Nanobody design notes: UPF0235 protein Lisr_2582

The target is UPF0235 protein Lisr_2582 from Legionellales, and the binder is a nanobody; residues are numbered sequentially along each chain shown.

Target sequence: MSSQADNDWYKILTDGIELFLYIKPGSKKNEIIGLHAGKLKIKVNSPPQEGKANKVLIKFLSSKCNIPRSRFILRKGENSRIKTLFIHCEPRQIFSALKKDLLNL
Starting binder sequence: EVQLVESGGGLVRAGGSLRLSCAASLRTLSSRFKAAGWFRQDPGKEREFVAAINLDDGFTSYPDSVKGRFTISKDNARNAVYLQMNNLKPEDTAVYYCAVTSESAISMSDIDYWGQGTQVTVSS

Predicted complex (target, then binder):
């Protein structure tokens, strides 16, 4: 499969979707703000301390997409601003939930 | 306090199989934790997700690099979680860590307990 058929910020899998994220902690609110180097940039309302940004990120996306947190696995980037987050869901759930945020991409 | 005891690591030729075990020392895993998983790490690199199982409903997840070759499972009677690794490749060489969490999502920062790690070495 050619990588040109996949978008830079996500990869559709048989059991869900992987998101490729660029995370900026220390924000006043949680928000999706666009693309950064082909990754979905998300500001999170969390201190930059190890682990806190990840929990806030997962809670934010869980609430925004109406997908239980038990469906989320942070696969890569635990201590990095660049993260790979797997979500067990129909990918359409992500695209529908993020429709307004993605209009600015 | 919970201690995780890992076993099953070792040296194997490419194409071979190993079964890793992770047992909690004194308590059933499913009564205290919502999820268990396996991670692996090469020296100097970030620890990498390998497999997870939700201890309530049995849902499992794997990255593409191991999907179809590795299977995580649980055995409530033995208070254990396993990682069956088939068709091993040299790139699977790493220290493998068992992990458990009381959080619903799997994230390294939410891991309550880690095993001490077991070396898996796959020779060509």
């Amino acid at each position: 499969m050619s990588s040109q058929a996949d978008n830079d910020w996500y990869k559709i899998l048989t059991d869900g979707i992987e998101l490729f994220l660029y995370i900026k902690p220390g924000s006043k609110k949680n928000e999706i703000i666009g693309l950064h180097a082909g990754k979905l940039k998300i500001k999170v309302n969390s201190p930059p301390q190890e682990g806190k940004a990840n929990k806030v990120l997962i809670k934010f996306l869980s609430s925004k997409c109406n997908i239980p947190r038990s469906r989320f696995i942070l696969r890569k980037g635990e201590n990095s601003r660049i993260k790979t987050l797997f979500i067990h869901c129909e990918p359409r759930q992500i695209f529908s939930a993020l429709k307004k945020d993605l209009l600015n991409l | 306090e919970v201690q995780l005891v890992e076993s099953g690591g070792g040296l194997v030729r490419a194409g071979g199989s190993l079964r890793l075990s992770c047992a909690a020392s004194l308590r059933t895993l499913s009564s205290r934790f919502k999820a268990a998983g396996w991670f692996r790490q090469d020296p100097g690199k970030e620890r990498e997700f390998v497999a997870a199982i939700n201890l309530d409903d049995g849902f499992t997840s794997y990255p593409d690099s191991v999907k179809g070759r590795f299977t995580i499972s649980k055995d409530n009677a033995r208070n254990a979680v396993y990682l069956q690794m088939n068709n091993l490749k040299p790139e699977d060489t790493a220290v493998y860590y068992c992990a458990v969490t009381s959080e619903s999502a799997i994230s390294m920062s939410d891991i309550d307990y880690w095993g001490q790690g077991t070396q898996v070495t796959v020779s060509s």

Every structure and every binding effect described here is computed from models, and none has been measured.

Step 1 makes two mutations in CDR3, S104R + D110N. The double mutant underperforms the starting design in silico, so the start remains the working design. Before the change, the binder's S104 sits against the target's R69 and S70, while the binder's D110 forms a salt bridge with the target's K55. Afterwards the model places neither new side chain with confidence. A likely contributor is charge, since R104 brings a second positive group towards the target's R69, but the two mutations are not separated here.

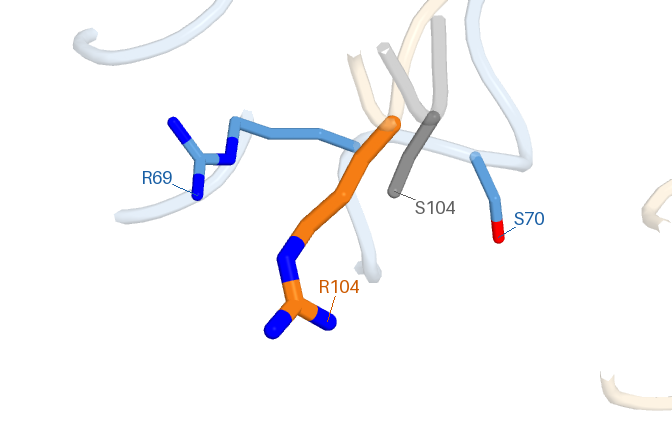
S104R in the binder, with the old side chain in gray, the new one in orange and target residues R69 and S70 in blue. The close-ups each come from a single predicted structure, whose polar contacts are dashed; the discussion ignores those that don't recur across predictions.

Step 2 combines A52V in CDR2 with D110A in CDR3. Predicted binding is stronger, and this pair is carried into the working design. The contacts do not explain why. Binder residue 52 only grazes the target's I73, as alanine and as valine alike. At position 110 the salt bridge to the target's K55 disappears, and A110 has no steady partner. Elsewhere the binder's D64 loses its salt bridge with K11, E103 loses the one with R69 but keeps K55, and S107 loses a hydrogen bond to E78. The model therefore favors the pair despite fewer polar contacts, and which mutation helps is unknown.

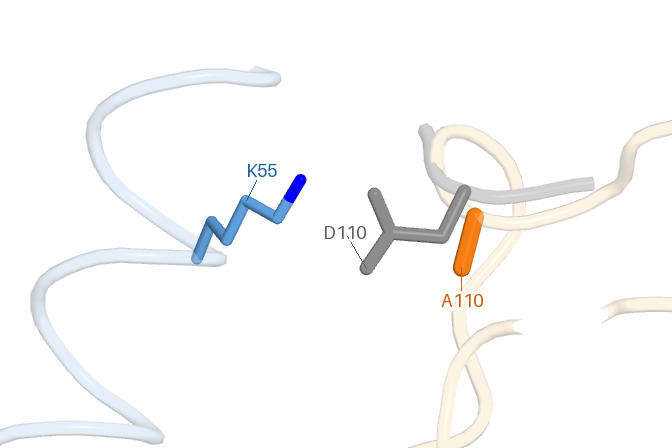
D110A in the binder, shown with target residue K55.

Step 3 is F59E, in CDR2. It underperforms by a wide margin in silico, and the working design stays unchanged. F59 rests its aromatic ring against the target's H88. The glutamate that replaces it has no reliably modelled position, so that contact can no longer be counted on. The probable reason is the exchange of a large nonpolar surface for a charged, flexible side chain.

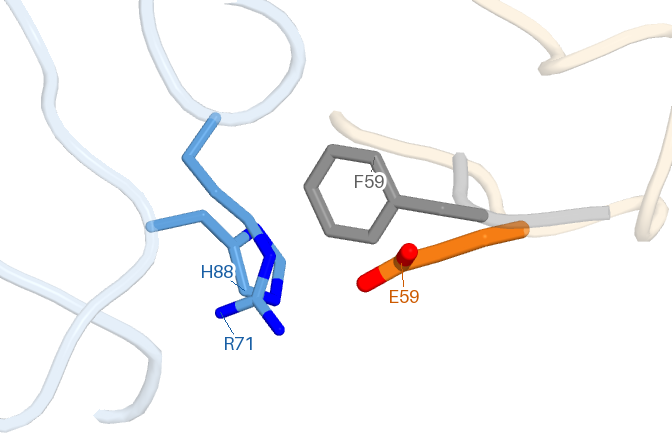
F59E in the binder, shown with target residues R71 and H88.

Step 4 is A105Y, near the middle of CDR3. The mutant outperforms the working design in silico and takes its place. A105 is a small side chain touching the target's I58 and R69. Y105 reaches further, lying against K55, I58 and F72. This part of the target offers nonpolar surface from I58 and F72 beside the charged K55, and a larger aromatic side chain plausibly covers more of it than a methyl group can.

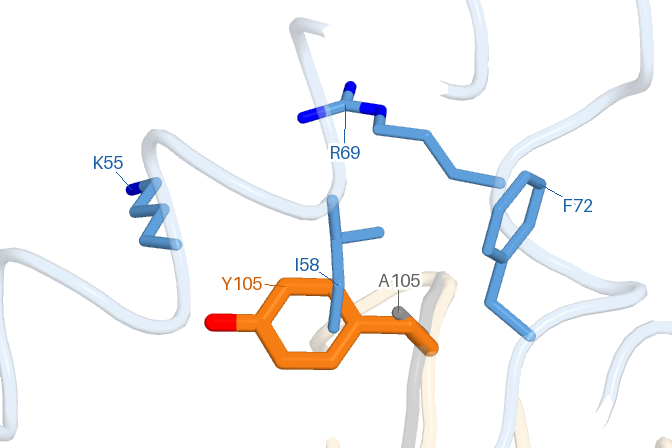
A105Y in the binder, shown with target residues K55, I58, R69 and F72.

Step 5 pairs D57Q in CDR2 with I106A in CDR3. Predicted binding is much weaker, and neither mutation is kept. The binder's D57 forms a salt bridge with the target's R71; Q57, which carries no charge, finds no steady contact. At 106 the listed contacts survive: the backbone still hydrogen-bonds to the backbone of F72 and L74, and the alanine still touches I73. V52 now touches I73 as well, and S104 gains a backbone hydrogen bond to S70, yet neither offsets the loss. The missing charge pair is one candidate cause and the smaller side chain at 106 another; this step cannot tell them apart.

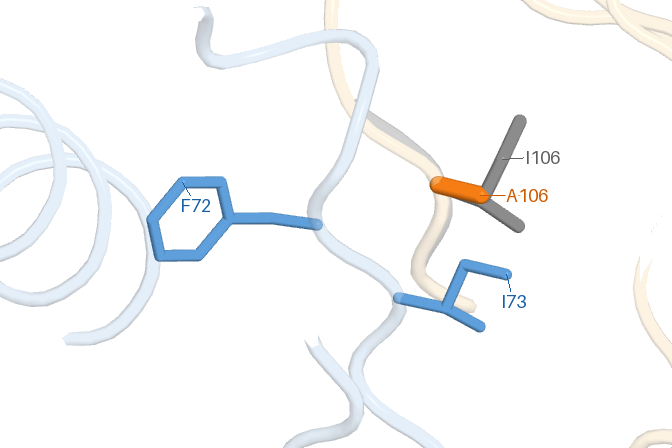
I106A in the binder, shown with target residues F72 and I73.

Step 6 changes the same CDR3 residue alone, as I106D. The result is again far weaker predicted binding, and I106 stays. In the working design, I106 joins its backbone to that of the target's F72 and L74 and sets its side chain against I73. With aspartate there, the model gives no dependable placement for the residue. A negative charge is probably a poor substitute for a nonpolar side chain facing isoleucine.

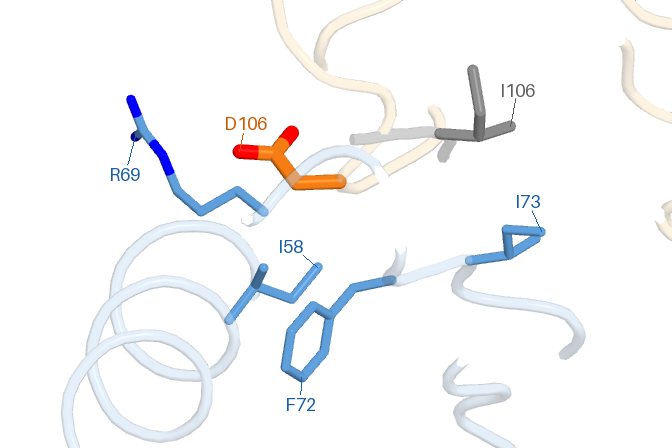
I106D in the binder, shown with target residues I58, R69, F72 and I73.

Step 7 is S107G, the next residue along CDR3. It falls far behind the working design in silico and is not adopted. S107 lies against the target's L74, whereas G107 makes only faint contact with L74 and E78. S104 picks up a backbone hydrogen bond to S70, without rescuing the prediction. Glycine has no side chain beyond hydrogen, which probably accounts for the thinner contact with L74.

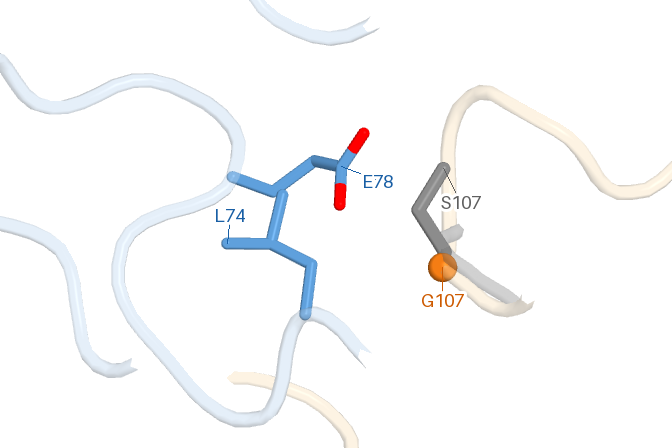
S107G in the binder, shown with target residues L74 and E78.

Step 8 makes two mutations in CDR3, Y105F + M108E. The pair underperforms the working design in silico, by a plain rather than a large margin, and is set aside. F105 keeps all of the tyrosine's listed neighbors: K55, I58 and F72. E108 keeps the backbone hydrogen bond to the target's E78 and still lies against it, but now places one negative charge close to another. S109 also comes into contact with E78. Repulsion between E108 and E78 is a reasonable suspect, though the loss of the tyrosine's hydroxyl cannot be excluded.

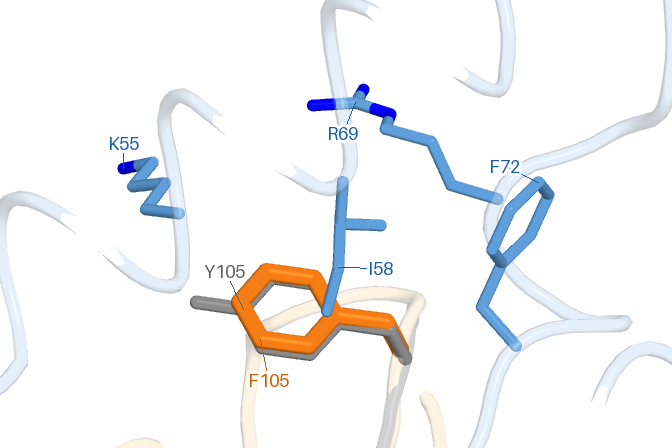
Y105F in the binder, shown with target residues K55, I58, R69 and F72.

Step 9 returns to position 107 with S107Y. Predicted binding drops sharply, and the serine is retained. The contact at stake is the one between S107 and the target's L74. For Y107 the model finds no position it can support. Tyrosine is much bulkier than serine, so a lack of room at this point in the interface is a plausible explanation.

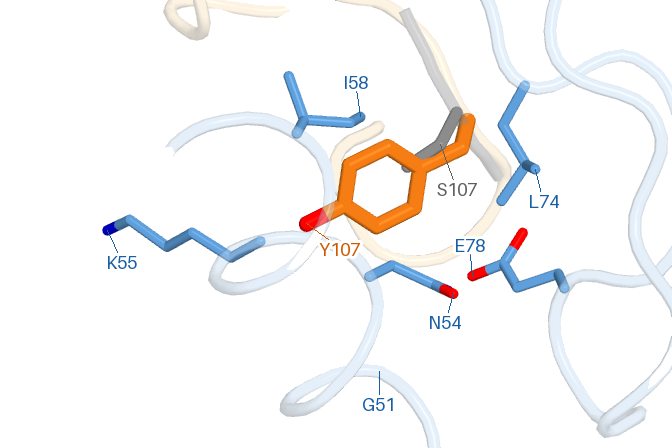
S107Y in the binder, shown with target residues G51, N54, K55, I58, L74 and E78.

Step 10 is Y105K. The lysine mutant performs far worse in silico than the working design, which keeps its tyrosine. Y105 lies across the target's K55, I58 and F72; K105 has no confidently predicted placement against any of them. Lysine lacks the aromatic ring and adds a positive charge in a neighborhood that already contains K55, which probably makes it unwelcome.

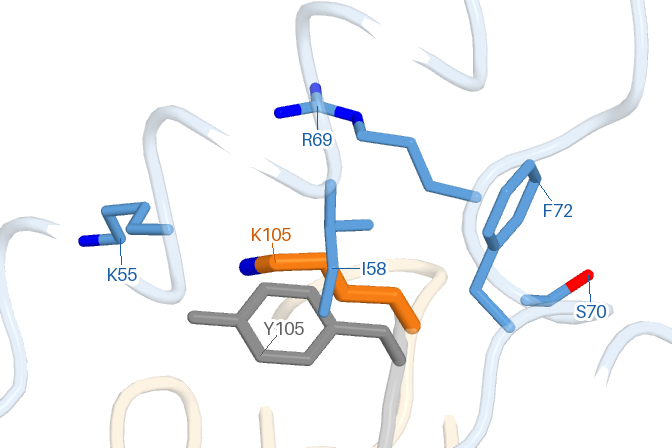
Y105K in the binder, shown with target residues K55, I58, R69, S70 and F72.

Step 11 tries Y105Q, a neutral polar side chain at the same position. Here too predicted binding is much weaker, and the mutation is dropped. Q105 still touches the target's I58, but the contacts with K55 and F72 are gone. Glutamine removes the positive charge of the lysine without restoring a ring, so the loss of aromatic surface is the likelier problem.

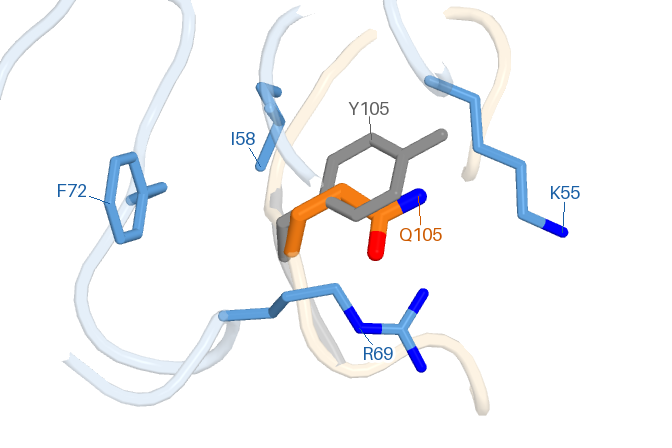
Y105Q in the binder, shown with target residues K55, I58, R69 and F72.

Step 12 is Y105N, shorter still. It also underperforms by a large margin in silico, leaving the working design as it was. None of the tyrosine's contacts with K55, I58 and F72 is confidently replaced, because the position of N105 is itself uncertain. A small polar side chain probably offers too little nonpolar surface for I58 and F72.

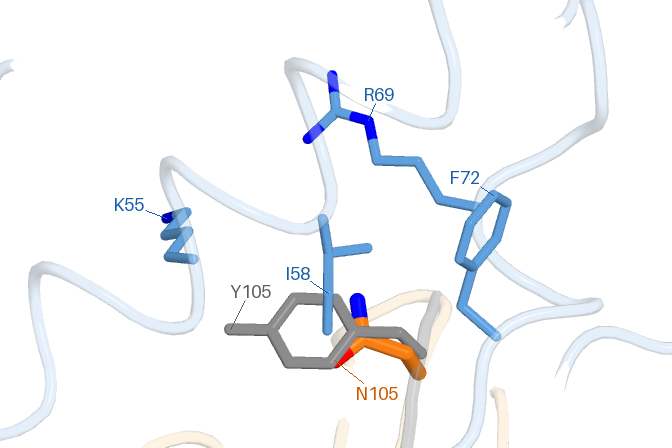
Y105N in the binder, shown with target residues K55, I58, R69 and F72.

Step 13 moves to CDR2 with S61G. This mutant outperforms the working design by a large margin in silico and becomes the new working design. S61 makes only light contact with the target's D15, I73, R75 and F86, and G61 makes only light contact with H88. The clearer differences lie nearby in the binder: D64 now sits against the target's L13, and K67 against D15. Removing a small side chain may let these neighbors settle closer, but the direct contacts of residue 61 do not account for so large a gain.

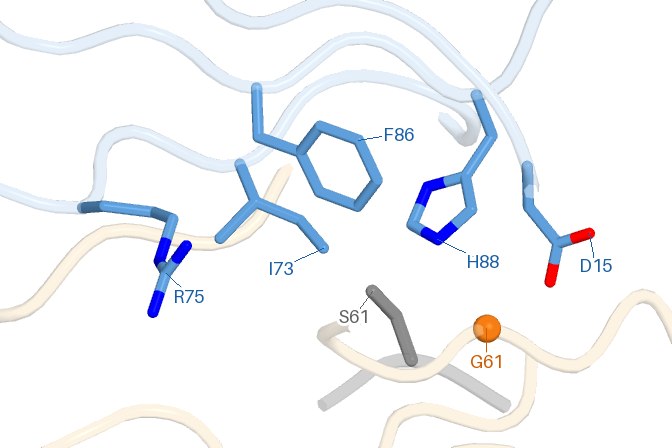
S61G in the binder, shown with target residues D15, I73, R75, F86 and H88.

Step 14 is F59N. In silico it is far worse than the working design, and F59 remains. The phenylalanine now touches both R71 and H88 of the target, while N59 cannot be placed with confidence against either. Asparagine is uncharged, so charge alone cannot explain the poor results at this position; the loss of a large nonpolar side chain fits both glutamate and asparagine.

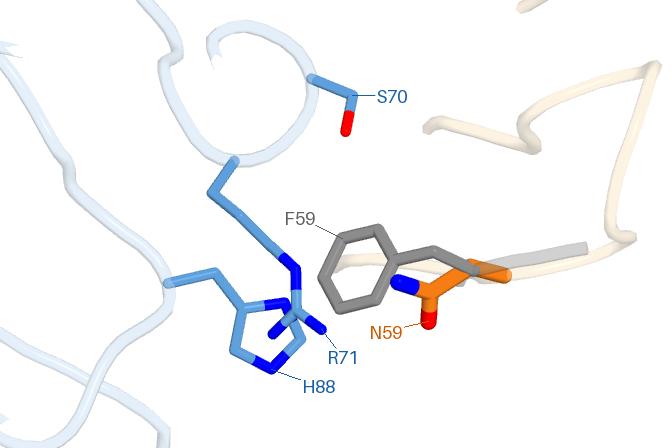
F59N in the binder, shown with target residues S70, R71 and H88.

Step 15 is I106F. It underperforms plainly in silico, and the isoleucine is kept. The backbone hydrogen bonds to the target's F72 and L74 survive, but the side chain's contact with I73 does not. S104 gains a hydrogen bond to R69 and a backbone one to S70, which evidently do not compensate in the prediction. Phenylalanine is nonpolar but larger and differently shaped, so it probably fits less well beside I73.

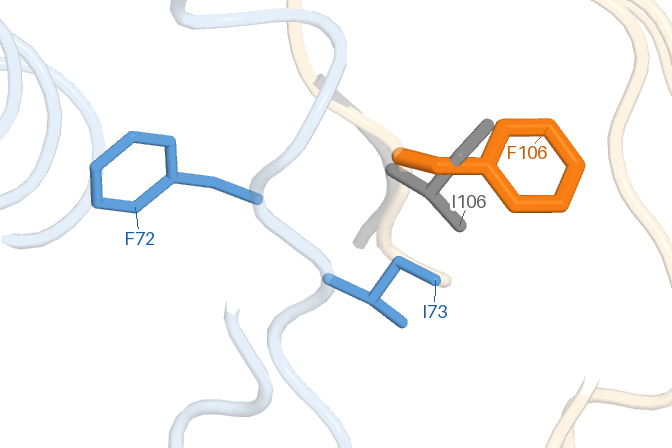
I106F in the binder, shown with target residues F72 and I73.

Step 16 joins N54T in CDR2 to S104R in CDR3. Predicted binding is far weaker, and the working design does not change. N54 lies against the target's S70, a contact that T54 nearly gives up. R104 remains against R69 and adds a backbone hydrogen bond to S70, but its positive charge sits close to that of R69. The salt bridge between the binder's D57 and the target's R71 is lost as well. Like charges at R104 and R69 probably contribute, with the share due to N54T unresolved.

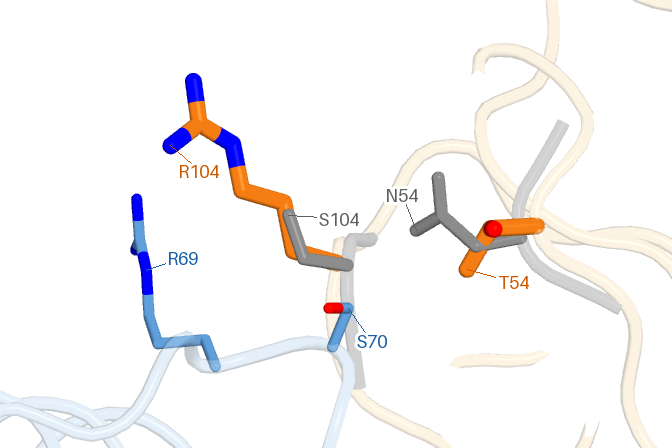
S104R and N54T in the binder, shown with target residues R69 and S70.

Step 17 is Y105T. Once more predicted binding is much weaker, and Y105 stays. T105 holds on to I58 and F72 and its side chain gains a hydrogen bond to the backbone of R69, but contact with K55 is lost. M108 also gives up both its backbone hydrogen bond to E78 and its packing there. The smaller side chain probably cannot cover the surface that tyrosine does, and the new hydrogen bond does not make up for it.

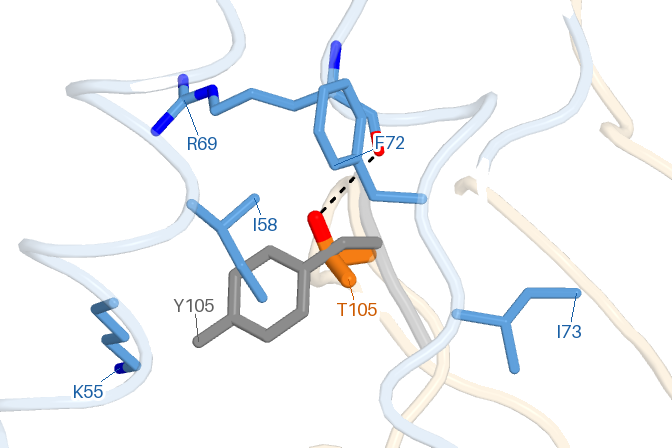
Y105T in the binder, shown with target residues K55, I58, R69, F72 and I73.

Step 18 is F59M. The methionine mutant is far behind the working design in silico and is not carried forward. M59 keeps the contact with R71 but loses H88, even as S104 gains a hydrogen bond to R69 and a backbone one to S70. Because methionine is also largely nonpolar, greasiness alone seems insufficient; the flat aromatic ring probably matters beside H88.

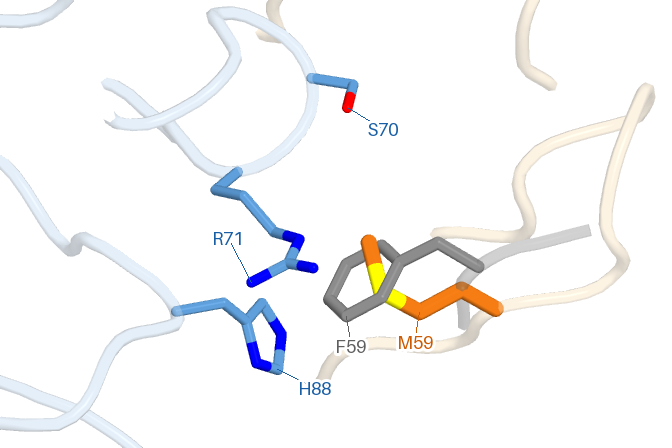
F59M in the binder, shown with target residues S70, R71 and H88.

Step 19 is S104Y. Predicted binding is weaker, and the serine stays. Both S104 and Y104 lie against the target's R69, so the listed contacts do not explain the decline.

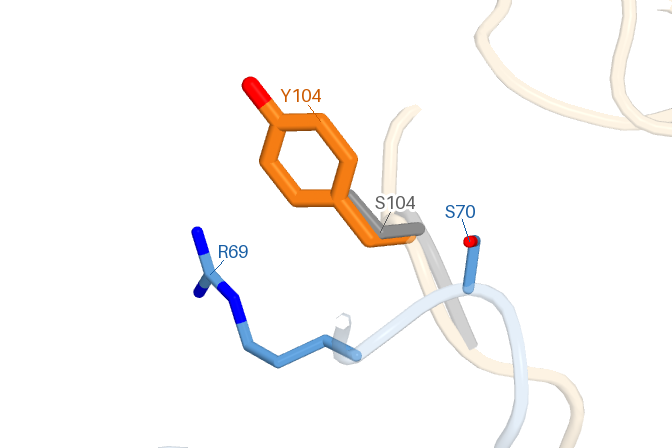
S104Y in the binder, shown with target residues R69 and S70.

The best design is therefore the one reached with S61G, which carries A52V, S61G, A105Y and D110A together. Its predicted binding is far stronger than that of the starting design, and its interface is modelled with confidence.

Final binder sequence: EVQLVESGGGLVRAGGSLRLSCAASLRTLSSRFKAAGWFRQDPGKEREFVAVINLDDGFTGYPDSVKGRFTISKDNARNAVYLQMNNLKPEDTAVYYCAVTSESYISMSAIDYWGQGTQVTVSS

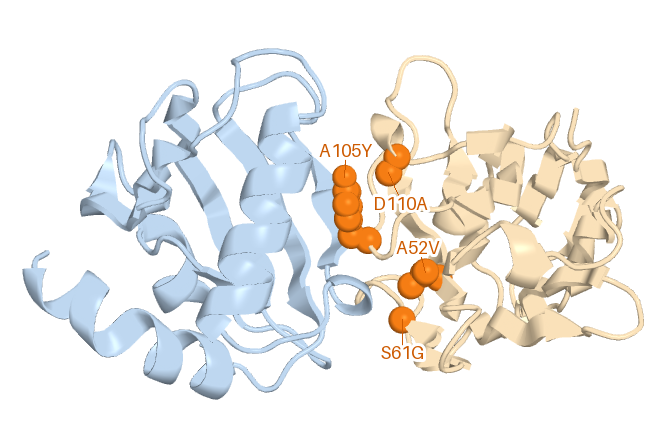
The whole final complex, with the target in pale blue, the binder in pale orange and the side chains that differ from the start as orange spheres.

The predictions favor a binder that lays CDR3 along the target's F72, I73 and L74 while CDR2 holds R71 and H88. Position 105 wants a large aromatic side chain over K55, I58 and F72: tyrosine improves on alanine, whereas lysine, glutamine, asparagine and threonine all fall far short. Phenylalanine keeps the contacts but was tested only alongside M108E, so its own merit is open. Position 106 wants isoleucine against I73; aspartate is far worse and phenylalanine worse, while alanine fails only in company with D57Q.

Position 107 favors a small side chain that is still present, since both glycine and tyrosine are far worse than serine beside L74. Position 59 wants phenylalanine near R71 and H88, with glutamate, asparagine and methionine all poor substitutes. Serine is the best choice tried at 104: tyrosine is worse by itself, and arginine, which risks repelling R69, appears only in losing pairs. Glycine at 61 is strongly favored, although its own contacts are slight.

Charge should complement the target. In the final model the binder's D57 pairs with R71, E103 with K55, and K67 with D15, while D64 hydrogen-bonds to T14. A negative side chain facing E78 is best avoided, with the caution that M108E was never tried alone. Not every salt bridge proves essential, however: the one from D110 to K55 is lost in a pair of mutations that the predictions prefer.